# Nanobody mutations at the interface with archaeal Gar1

The target is the archaeal H/ACA RNA-protein complex protein Gar1.

Target sequence: MQPLGEFIHISGTGTLIFRGKNYPPMSSNVITKTGIIIGKVADVIGPVSHPYFVIRPEIKLTERLVSEIKSSGLFILKDKRRSSVGRNES

Starting nanobody, numbered sequentially: QVQLVEYGGGSVQAGGYLRLSCVASGSTSNIVETGWYRQAPGKERELVASILLGGNTKYADSVKGRFTISRDNAKNTVYLQMNSLKPEDTAVYYCAADEVGDDDDDYWGQGTQVTVSS

Predicted complex (target, then binder):
């Protein structure tokens, strides 16, 4: 699973702000390194050359989760229903 | 590296049940998602069920209410309980695992045949 990018900040409204190169699909789920679903991509902001990804949490952000997010970042959960990665290619 | 081995395939009559096991070995610490896929002759491989390390599950609509995915972390094993089997469930079933990181490589088992006769 691809990383979302660099953790920047938690906003005053409780969203997580990331900076990265690869635009995640809108409304994509994001997970921790330990496979916990945090929430969804809610917005992409800033210049096209320097985008920021806004994540809306769907669970309580405990201090432990925030520490894990800061240390390991978040990852984009793939949509398995659309993916051809399910083929067994030798 | 990770090796995946499927167990529990076989032949059963419609309305029957089977339980598949996917045993992972090797460097398994970065696996965050494990799933079951199936491919019938002449069809595309499709997701059947997946489970995240955090416990969240996903099912194909065609198997909801009949199949259950579960994980035993101590055994590095993911199970697929298949109940109320139908002839259209006949396929080769594959276990696959996905790691977190910059590289998006998946690990695949060799597959196990499931045959459901009417």
């Amino acid at each position: 699973m691809q990383p979302l990018g660099e953790f920047i900040h938690i906003s005053g409204t409780g969203t997580l702000i990331f900076r990265g190169k690869n635009y995640p699909p809108m409304s994509s789920n994001v997970i921790t390194k330990t496979g916990i679903i945090i929430g969804k991509v809610a917005d992409v902001i800033g210049p096209v050359s320097h985008p920021y990804f806004v994540i809306r949490p769907e669970i309580k952000l405990t201090e432990r989760l925030v520490s894990e997010i800061k240390s390991s970042g978040l990852f984009i959960l793939k949509d398995k229903r659309r993916s051809s990665v399910g083929r067994n290619e030798s | 590296q990770v090796q995946l081995v499927e167990y529990g395939g076989g032949s059963v009559q419609a309305g029957g049940y089977l339980r598949l096991s996917c045993v992972a070995s090797g460097s398994t610490s970065n696996i965050v998602e494990t799933g079951w896929y199936r491919q019938a002759p002449g069809k595309e491989r499709e997701l059947v069920a997946s489970i995240l390390l955090g416990g969240n599950t996903k099912y194909a609509d065609s198997v909801k209410g009949r199949f259950t995915i579960s994980r035993d972390n101590a055994k590095n094993t993911v199970y697929l309980q298949m109940n109320s089997l139908k002839p259209e469930d006949t396929a080769v079933y594959y276990c696959a695992a996905d790691e977190v990181g910059d590289d998006d490589d998946d690990y695949w088992g060799q597959g196990t045949q499931v045959t459901v006769s009417s």

Every structure and effect described here comes from computational prediction, with nothing measured in the lab.

## Around CDR3

Step 1 combines p.Val100Ile and p.Asp102Glu in the binder's CDR3. Val100 rests against target Lys33 and Phe75, while Asp102 has no lasting partner. On this binder, the pair is predicted to bind far more loosely. No reliable docking emerges; isoleucine may crowd the site, but the two effects can't be separated.

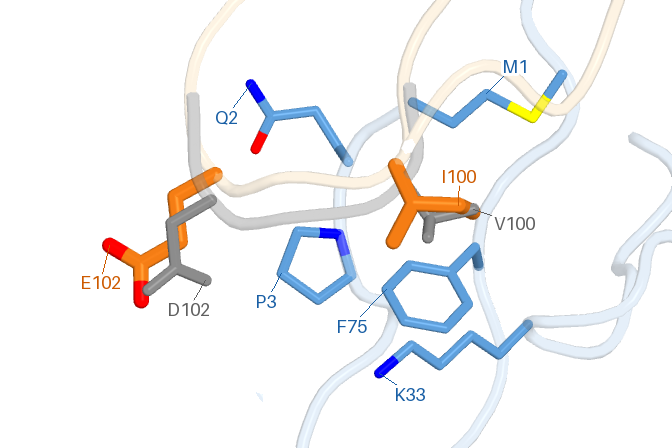
Binder p.Val100Ile and p.Asp102Glu near target Lys33 and Phe75, with old side chains gray, new ones orange and target residues blue. Each close-up shows one of several predicted models, with close polar atoms joined by dashes; a bond that most other predictions lack is treated as absent in the text.

Step 2 pairs p.Leu53Phe in CDR2 with p.Asp98Asn. Leu53 touches target Thr34, and Asp98 hydrogen-bonds to target Met1 and forms salt bridges with Lys78 and Lys80. Now, when it comes to this pair, predicted binding gets much worse. The placement is uncertain, perhaps because neutral asparagine cannot keep those bridges.

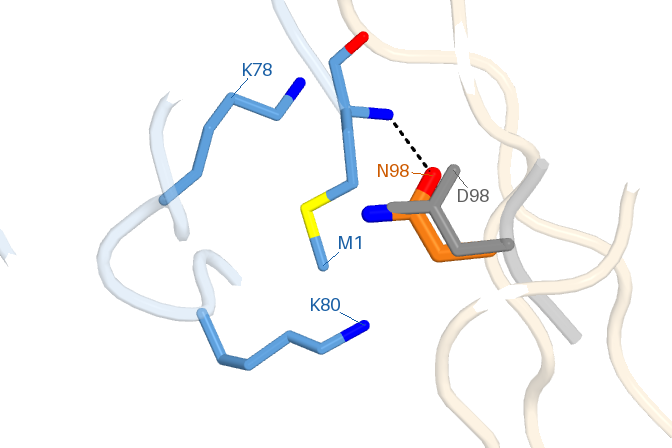
Binder p.Asp98Asn with target Met1, Lys78 and Lys80.

Step 3 tries p.Asp102Glu with p.Asp106Glu. Asp102 is unengaged, and Asp106 bridges to target Lys78. Under this variant, interaction is predicted to be favoured, making it the running best. Glu102 gains a backbone hydrogen bond to target Gln2 and meets Pro3, while Glu106 only grazes Lys78. Extra reach with unchanged charge may help. Since Glu102 is tolerated here, suspicion in step 1 shifts toward Ile100.

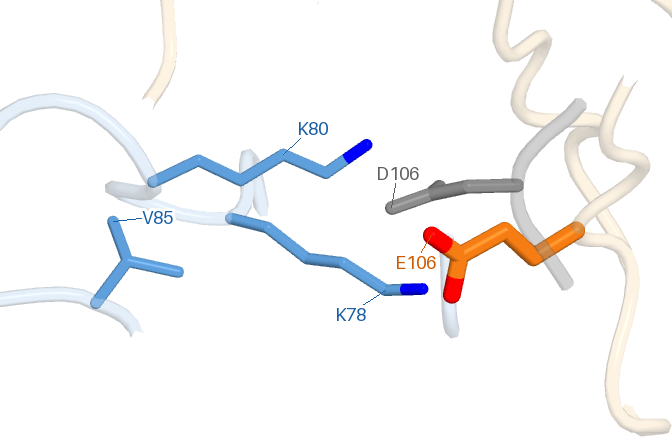
Binder p.Asp106Glu with target Lys78, Lys80 and Val85.

Step 4 is p.Gly101Phe, at a glycine that hydrogen-bonds to target Met1, backbone to backbone. Against the running best, the variant is at a large predicted disadvantage. It finds no dependable binding mode, suggesting that this close approach needs glycine's small size or flexibility.

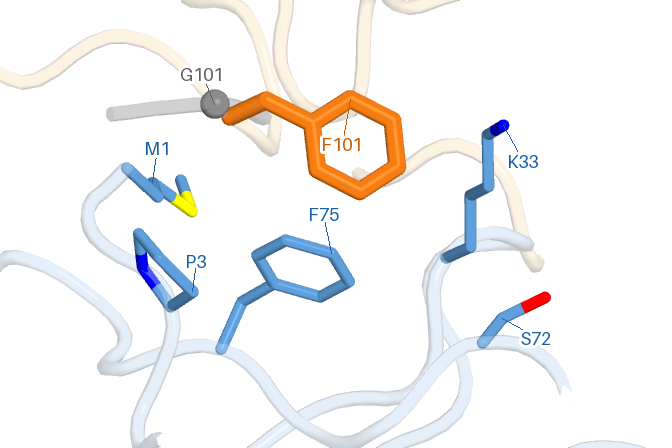
Binder p.Gly101Phe overlaid on the earlier pose, near target Met1, Pro3 and Phe75.

## CDR1, CDR2 and their neighbours

Step 5 brings p.Leu53His and p.Gly54Leu. Leu53 leans on target Thr34, and Gly54 pairs its backbone with Thr34 and Gly35. This binder is expected to hold the target far more loosely. The model cannot place it convincingly; a side chain at 54 might obstruct the backbone pairing.

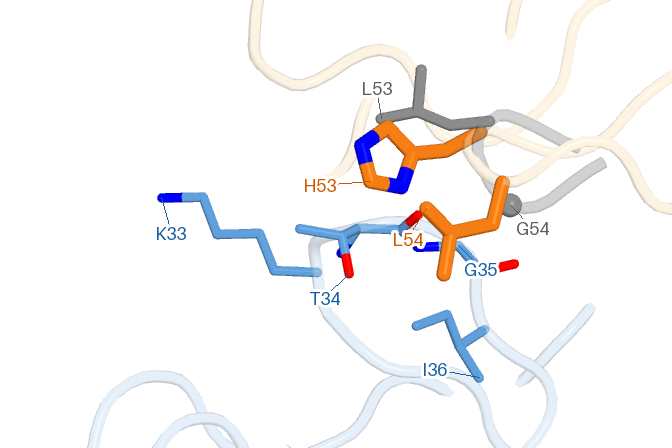
Binder p.Leu53His and p.Gly54Leu overlaid on the earlier pose, beside target Thr34 and Gly35.

Step 6 joins p.Val32Tyr in CDR1 with p.Gly101His. Val32 contacts target Met1 and the strand residue Ile31, and Gly101 bonds to Met1's backbone. With these two, computed binding gets much worse. No trustworthy complex forms, and given step 4, losing the glycine could be enough.

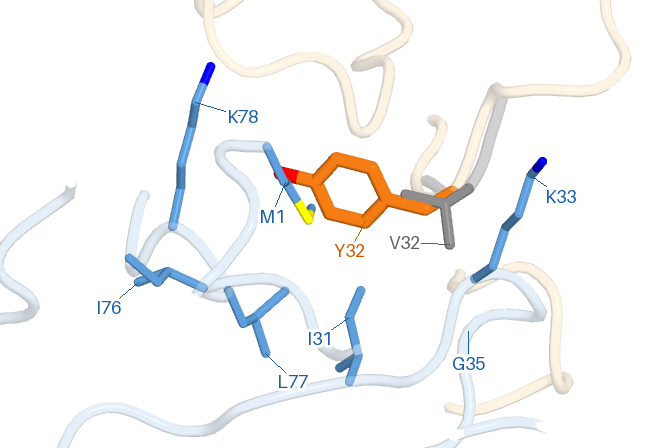
Binder p.Val32Tyr overlaid on the earlier pose, near target Met1 and Ile31.

Step 7 is p.Lys58Glu in CDR2, where the lysine lies against target Arg81, another positive residue. Under this mutation, interaction is predicted to be favoured, and it joins the running best. Glu58 forms a salt bridge with target Lys80. Charge reversal probably turns repulsion from this basic loop into attraction.

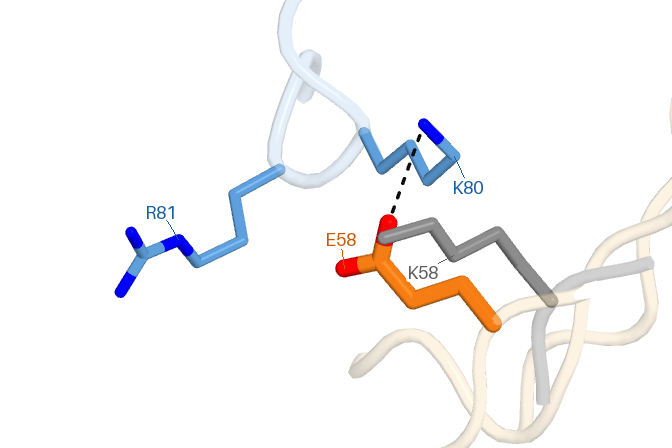
Binder p.Lys58Glu with target Lys80 and Arg81.

Step 8 combines p.Leu52Gln and p.Glu99Leu. Leu52 sits against target Ile37, and Glu99 shares a backbone hydrogen bond with Met1. Predicted binding puts the running best far ahead. The variant's position is unresolved. Polar glutamine may suit isoleucine poorly, though removing an acid could also matter.

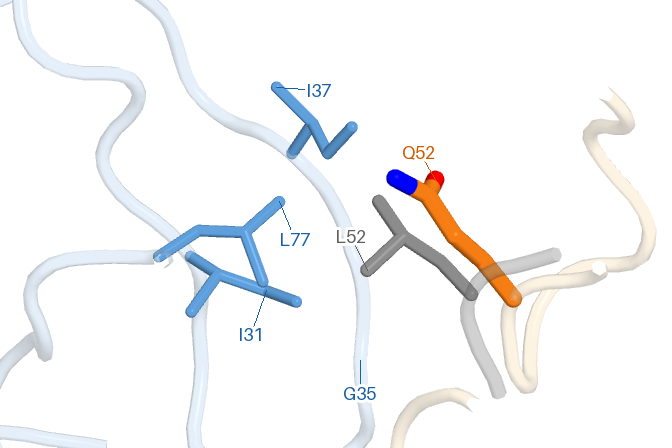
Binder p.Leu52Gln with target Ile31, Ile37 and Leu77.

Step 9 makes p.Glu33Leu in CDR1 and p.Tyr59Gly in CDR2. Glu33 touches target Met1 and bridges to Lys80, while Tyr59 has no regular partner. This binder is predicted to bind more tightly and becomes the running best. Leu33 keeps both neighbours without the salt bridge, and Gly59 makes a backbone hydrogen bond to target Arg81. Binder Leu47 also reaches Arg81, and Leu52 reaches target Leu77. Leucine may suit the greasy parts of methionine and lysine, and glycine may allow a closer approach, but neither is tested alone.

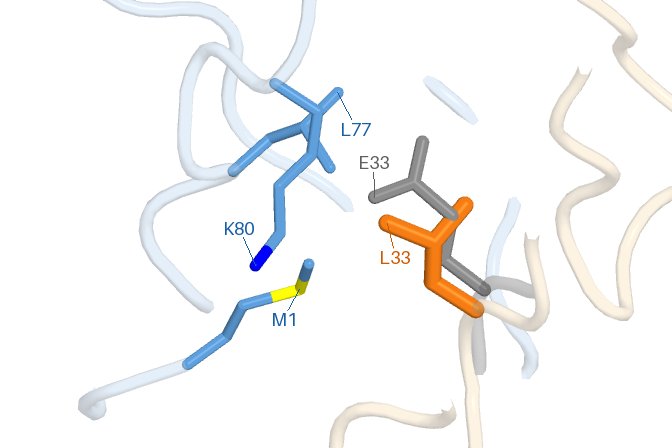
Binder p.Glu33Leu with target Met1, Leu77 and Lys80.

## The target's N-terminus and basic loop

Step 10 pairs p.Gly54Asn with p.Asp104Leu. Gly54 bonds to the backbone of target Thr34 and Gly35; Asp104 hydrogen-bonds to Met1, touches Gln2 and bridges to Lys78. When it comes to this pair, modelled binding gets much worse. No credible docking results. Leucine cannot replace the acid's polar bonds, and Asn54 may add crowding.

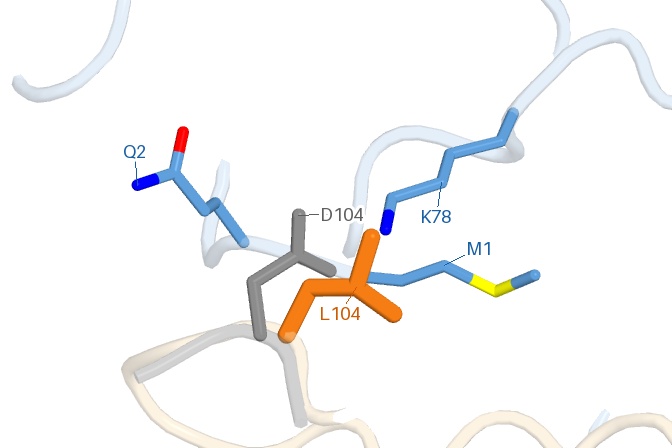
Binder p.Asp104Leu overlaid on the earlier pose, near target Met1, Gln2 and Lys78.

Step 11 is p.Glu106Arg, at a CDR3 glutamate that now bridges to target Lys80. Under this variant, interaction is expected to be disfavoured. Arg106 hydrogen-bonds to the backbone of target Arg82, but the bridge goes, as does binder Gly59's bond to Arg81. Positive charge probably fits badly beside so many basic residues.

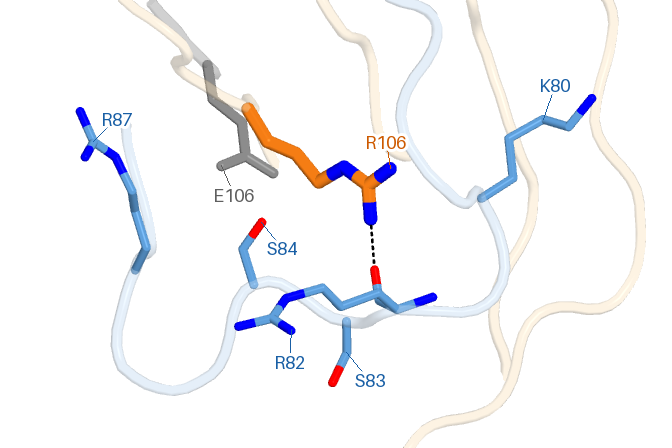
Binder p.Glu106Arg with target Lys80, Arg82 and Ser83.

Step 12 is p.Val100Trp, where valine nestles against target Phe75. Compared with the running best, the variant falls far behind in predicted binding. It has no reliable placement. Together with step 1, this suggests little room beyond valine, even for another hydrophobic side chain.

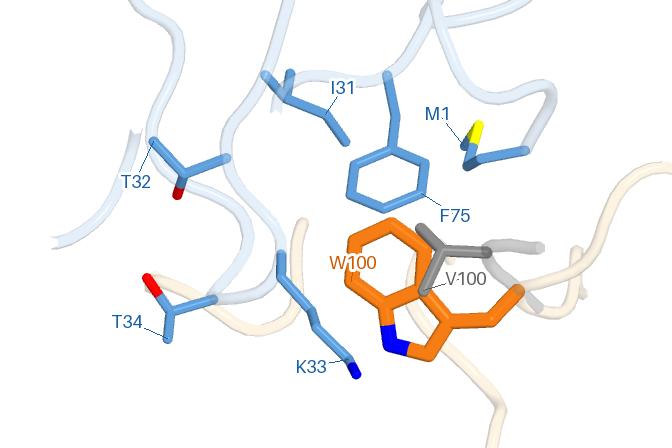
Binder p.Val100Trp with target Met1, Lys33 and Phe75.

## The Thr34 loop and the lysine patch

Step 13 tests p.Gly54Thr alone, at the glycine paired with target Thr34 and Gly35. This binder is predicted to bind more loosely. Thr54 hydrogen-bonds to Gly35 and touches Ile36, but the Thr34 bond disappears. Binder Leu52 also loses target Ile31, and binder Glu102 loses a salt bridge to Lys21. Even a modest side chain seems to disturb the fit.

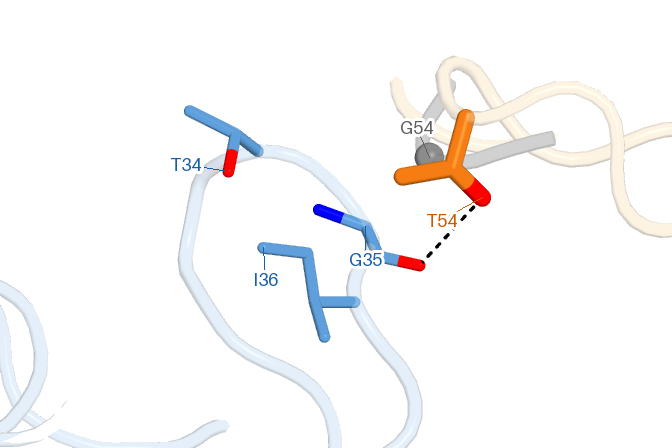
Binder p.Gly54Thr with target Thr34, Gly35 and Ile36.

Step 14 combines p.Val32Thr and p.Glu106Tyr. Val32 contacts target Ile31, and Glu106 bridges to Lys80. With this pair, predicted binding gets worse. Thr32 merely skims the target from Ile31 to Gly35, and Tyr106 lies against Ser83. Binder Glu58 regains its Lys80 bridge, but Asp98 loses its own. Weaker hydrophobic contact and lost charge could both contribute.

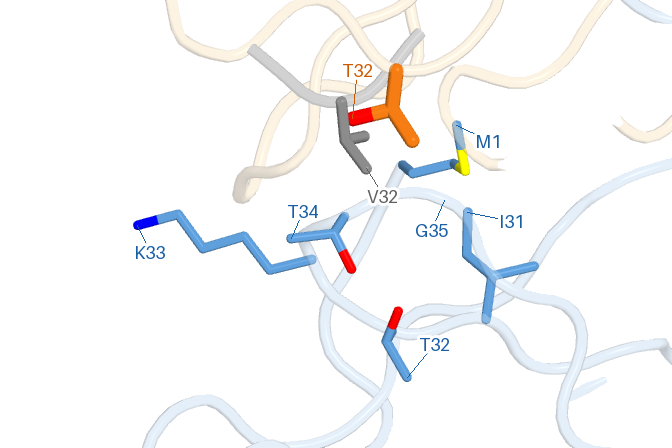
Binder p.Val32Thr with target Met1 and the stretch from Ile31 to Gly35.

Step 15 brings p.Leu53Thr and p.Asp98Val. Leu53 touches target Thr34, while Asp98 meets Met1 and bridges to Lys78 and Lys80. Under this variant, interaction is predicted to be strongly disfavoured. The binder shifts: Thr53 hydrogen-bonds to Thr34's backbone, Val98 hardly reaches Met1, and binder Leu33 and Leu47 leave Lys80. As in step 2, the missing acid is a plausible cause, though position 53 changes both times.

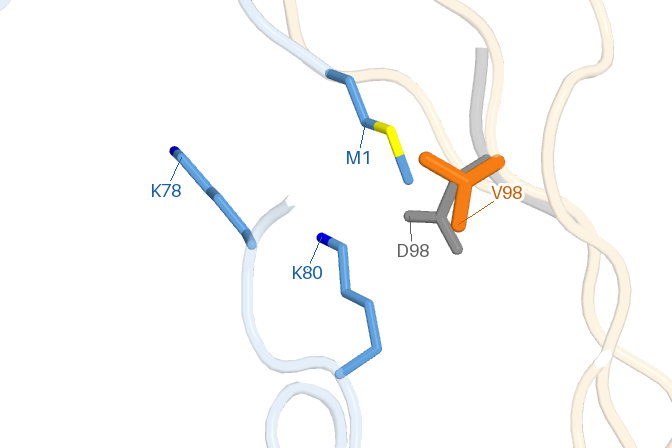
Binder p.Asp98Val with target Met1, Lys78 and Lys80.

Step 16 pairs p.Gly54Asn with p.Asp98Phe, replacing the backbone partner of target Thr34 and Gly35 and the acid serving Lys78 and Lys80. The computed advantage goes heavily to the running best. The variant settles nowhere convincing, which could reflect crowding at 54, lost charge at 98, or both.

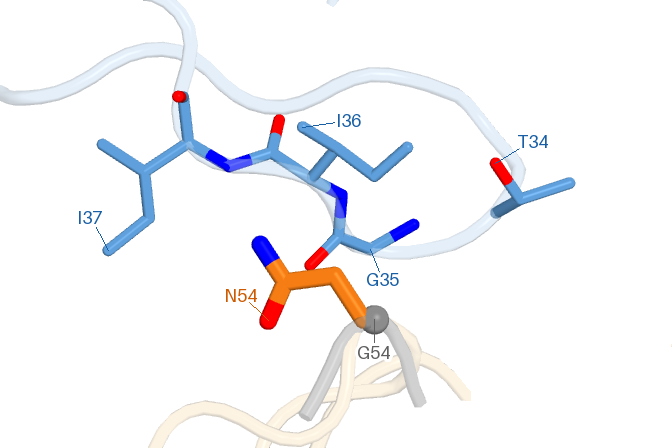
Binder p.Gly54Asn overlaid on the earlier pose, beside target Thr34 through Ile37.

Step 17 is p.Glu58Asn, at a glutamate that by now only brushes target Arg81. This binder is predicted to bind far more loosely. Asn58 has no stable partner, binder Leu33 and Leu47 lose Lys80, and binder Tyr37 takes over from Leu47 at Arg81. So faint an original contact doesn't explain the large drop, but longer-range attraction to the basic loop would fit both this and step 7.

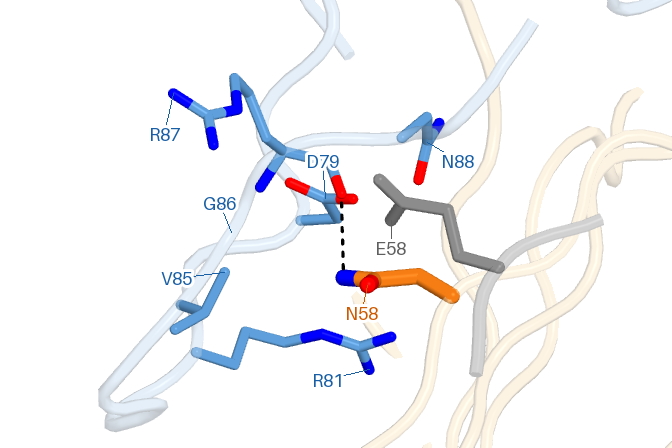
Binder p.Glu58Asn with target Asp79, Arg81 and Arg87.

Step 18 combines p.Gly54Leu and p.Gly101Asn. These glycines make backbone bonds to target Thr34 and Gly35, and to Met1, respectively. When both change, expected binding gets much worse. No dependable complex appears, consistent with both sites wanting no side chain.

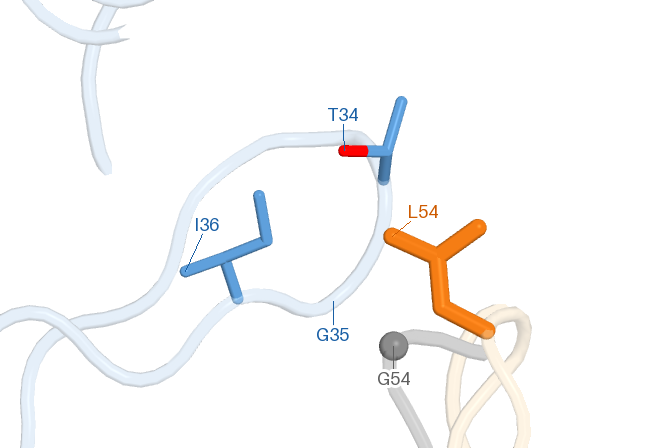
Binder p.Gly54Leu with target Thr34, Gly35 and Ile36.

## The whole interface

The overall best is the step 9 design, carrying p.Glu33Leu, p.Lys58Glu, p.Tyr59Gly, p.Asp102Glu and p.Asp106Glu. It docks confidently and is predicted to bind far better than the start.

Final sequence: QVQLVEYGGGSVQAGGYLRLSCVASGSTSNIVLTGWYRQAPGKERELVASILLGGNTEGADSVKGRFTISRDNAKNTVYLQMNSLKPEDTAVYYCAADEVGEDDDEYWGQGTQVTVSS

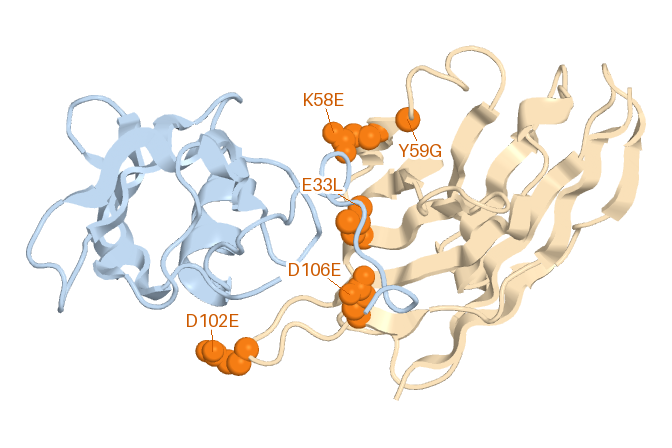
The final complex, with the target pale blue, the binder pale orange and side chains that differ from the start as orange spheres.

For Gar1, the predictions favour acidic binder residues at 58, 98, 104 and 106, facing the target's Lys78, Lys80 and Arg81, plus Glu102 near Lys21. Evidence is most direct at 58 and 106, which are mutated alone.

They also favour glycine at 54 and 101, where the binder's backbone meets the target's Thr34–Gly35 loop and Met1. Aliphatic side chains fill the rest: Val100 against target Phe75, Val32 and Leu52 against Ile31, and Leu53 against Thr34. Leu33 and Gly59 are supported only as a pair.

Avoid side chains at those two glycines, extra bulk at 100, and neutral or positive replacements for the acids at 58, 98, 104 and 106.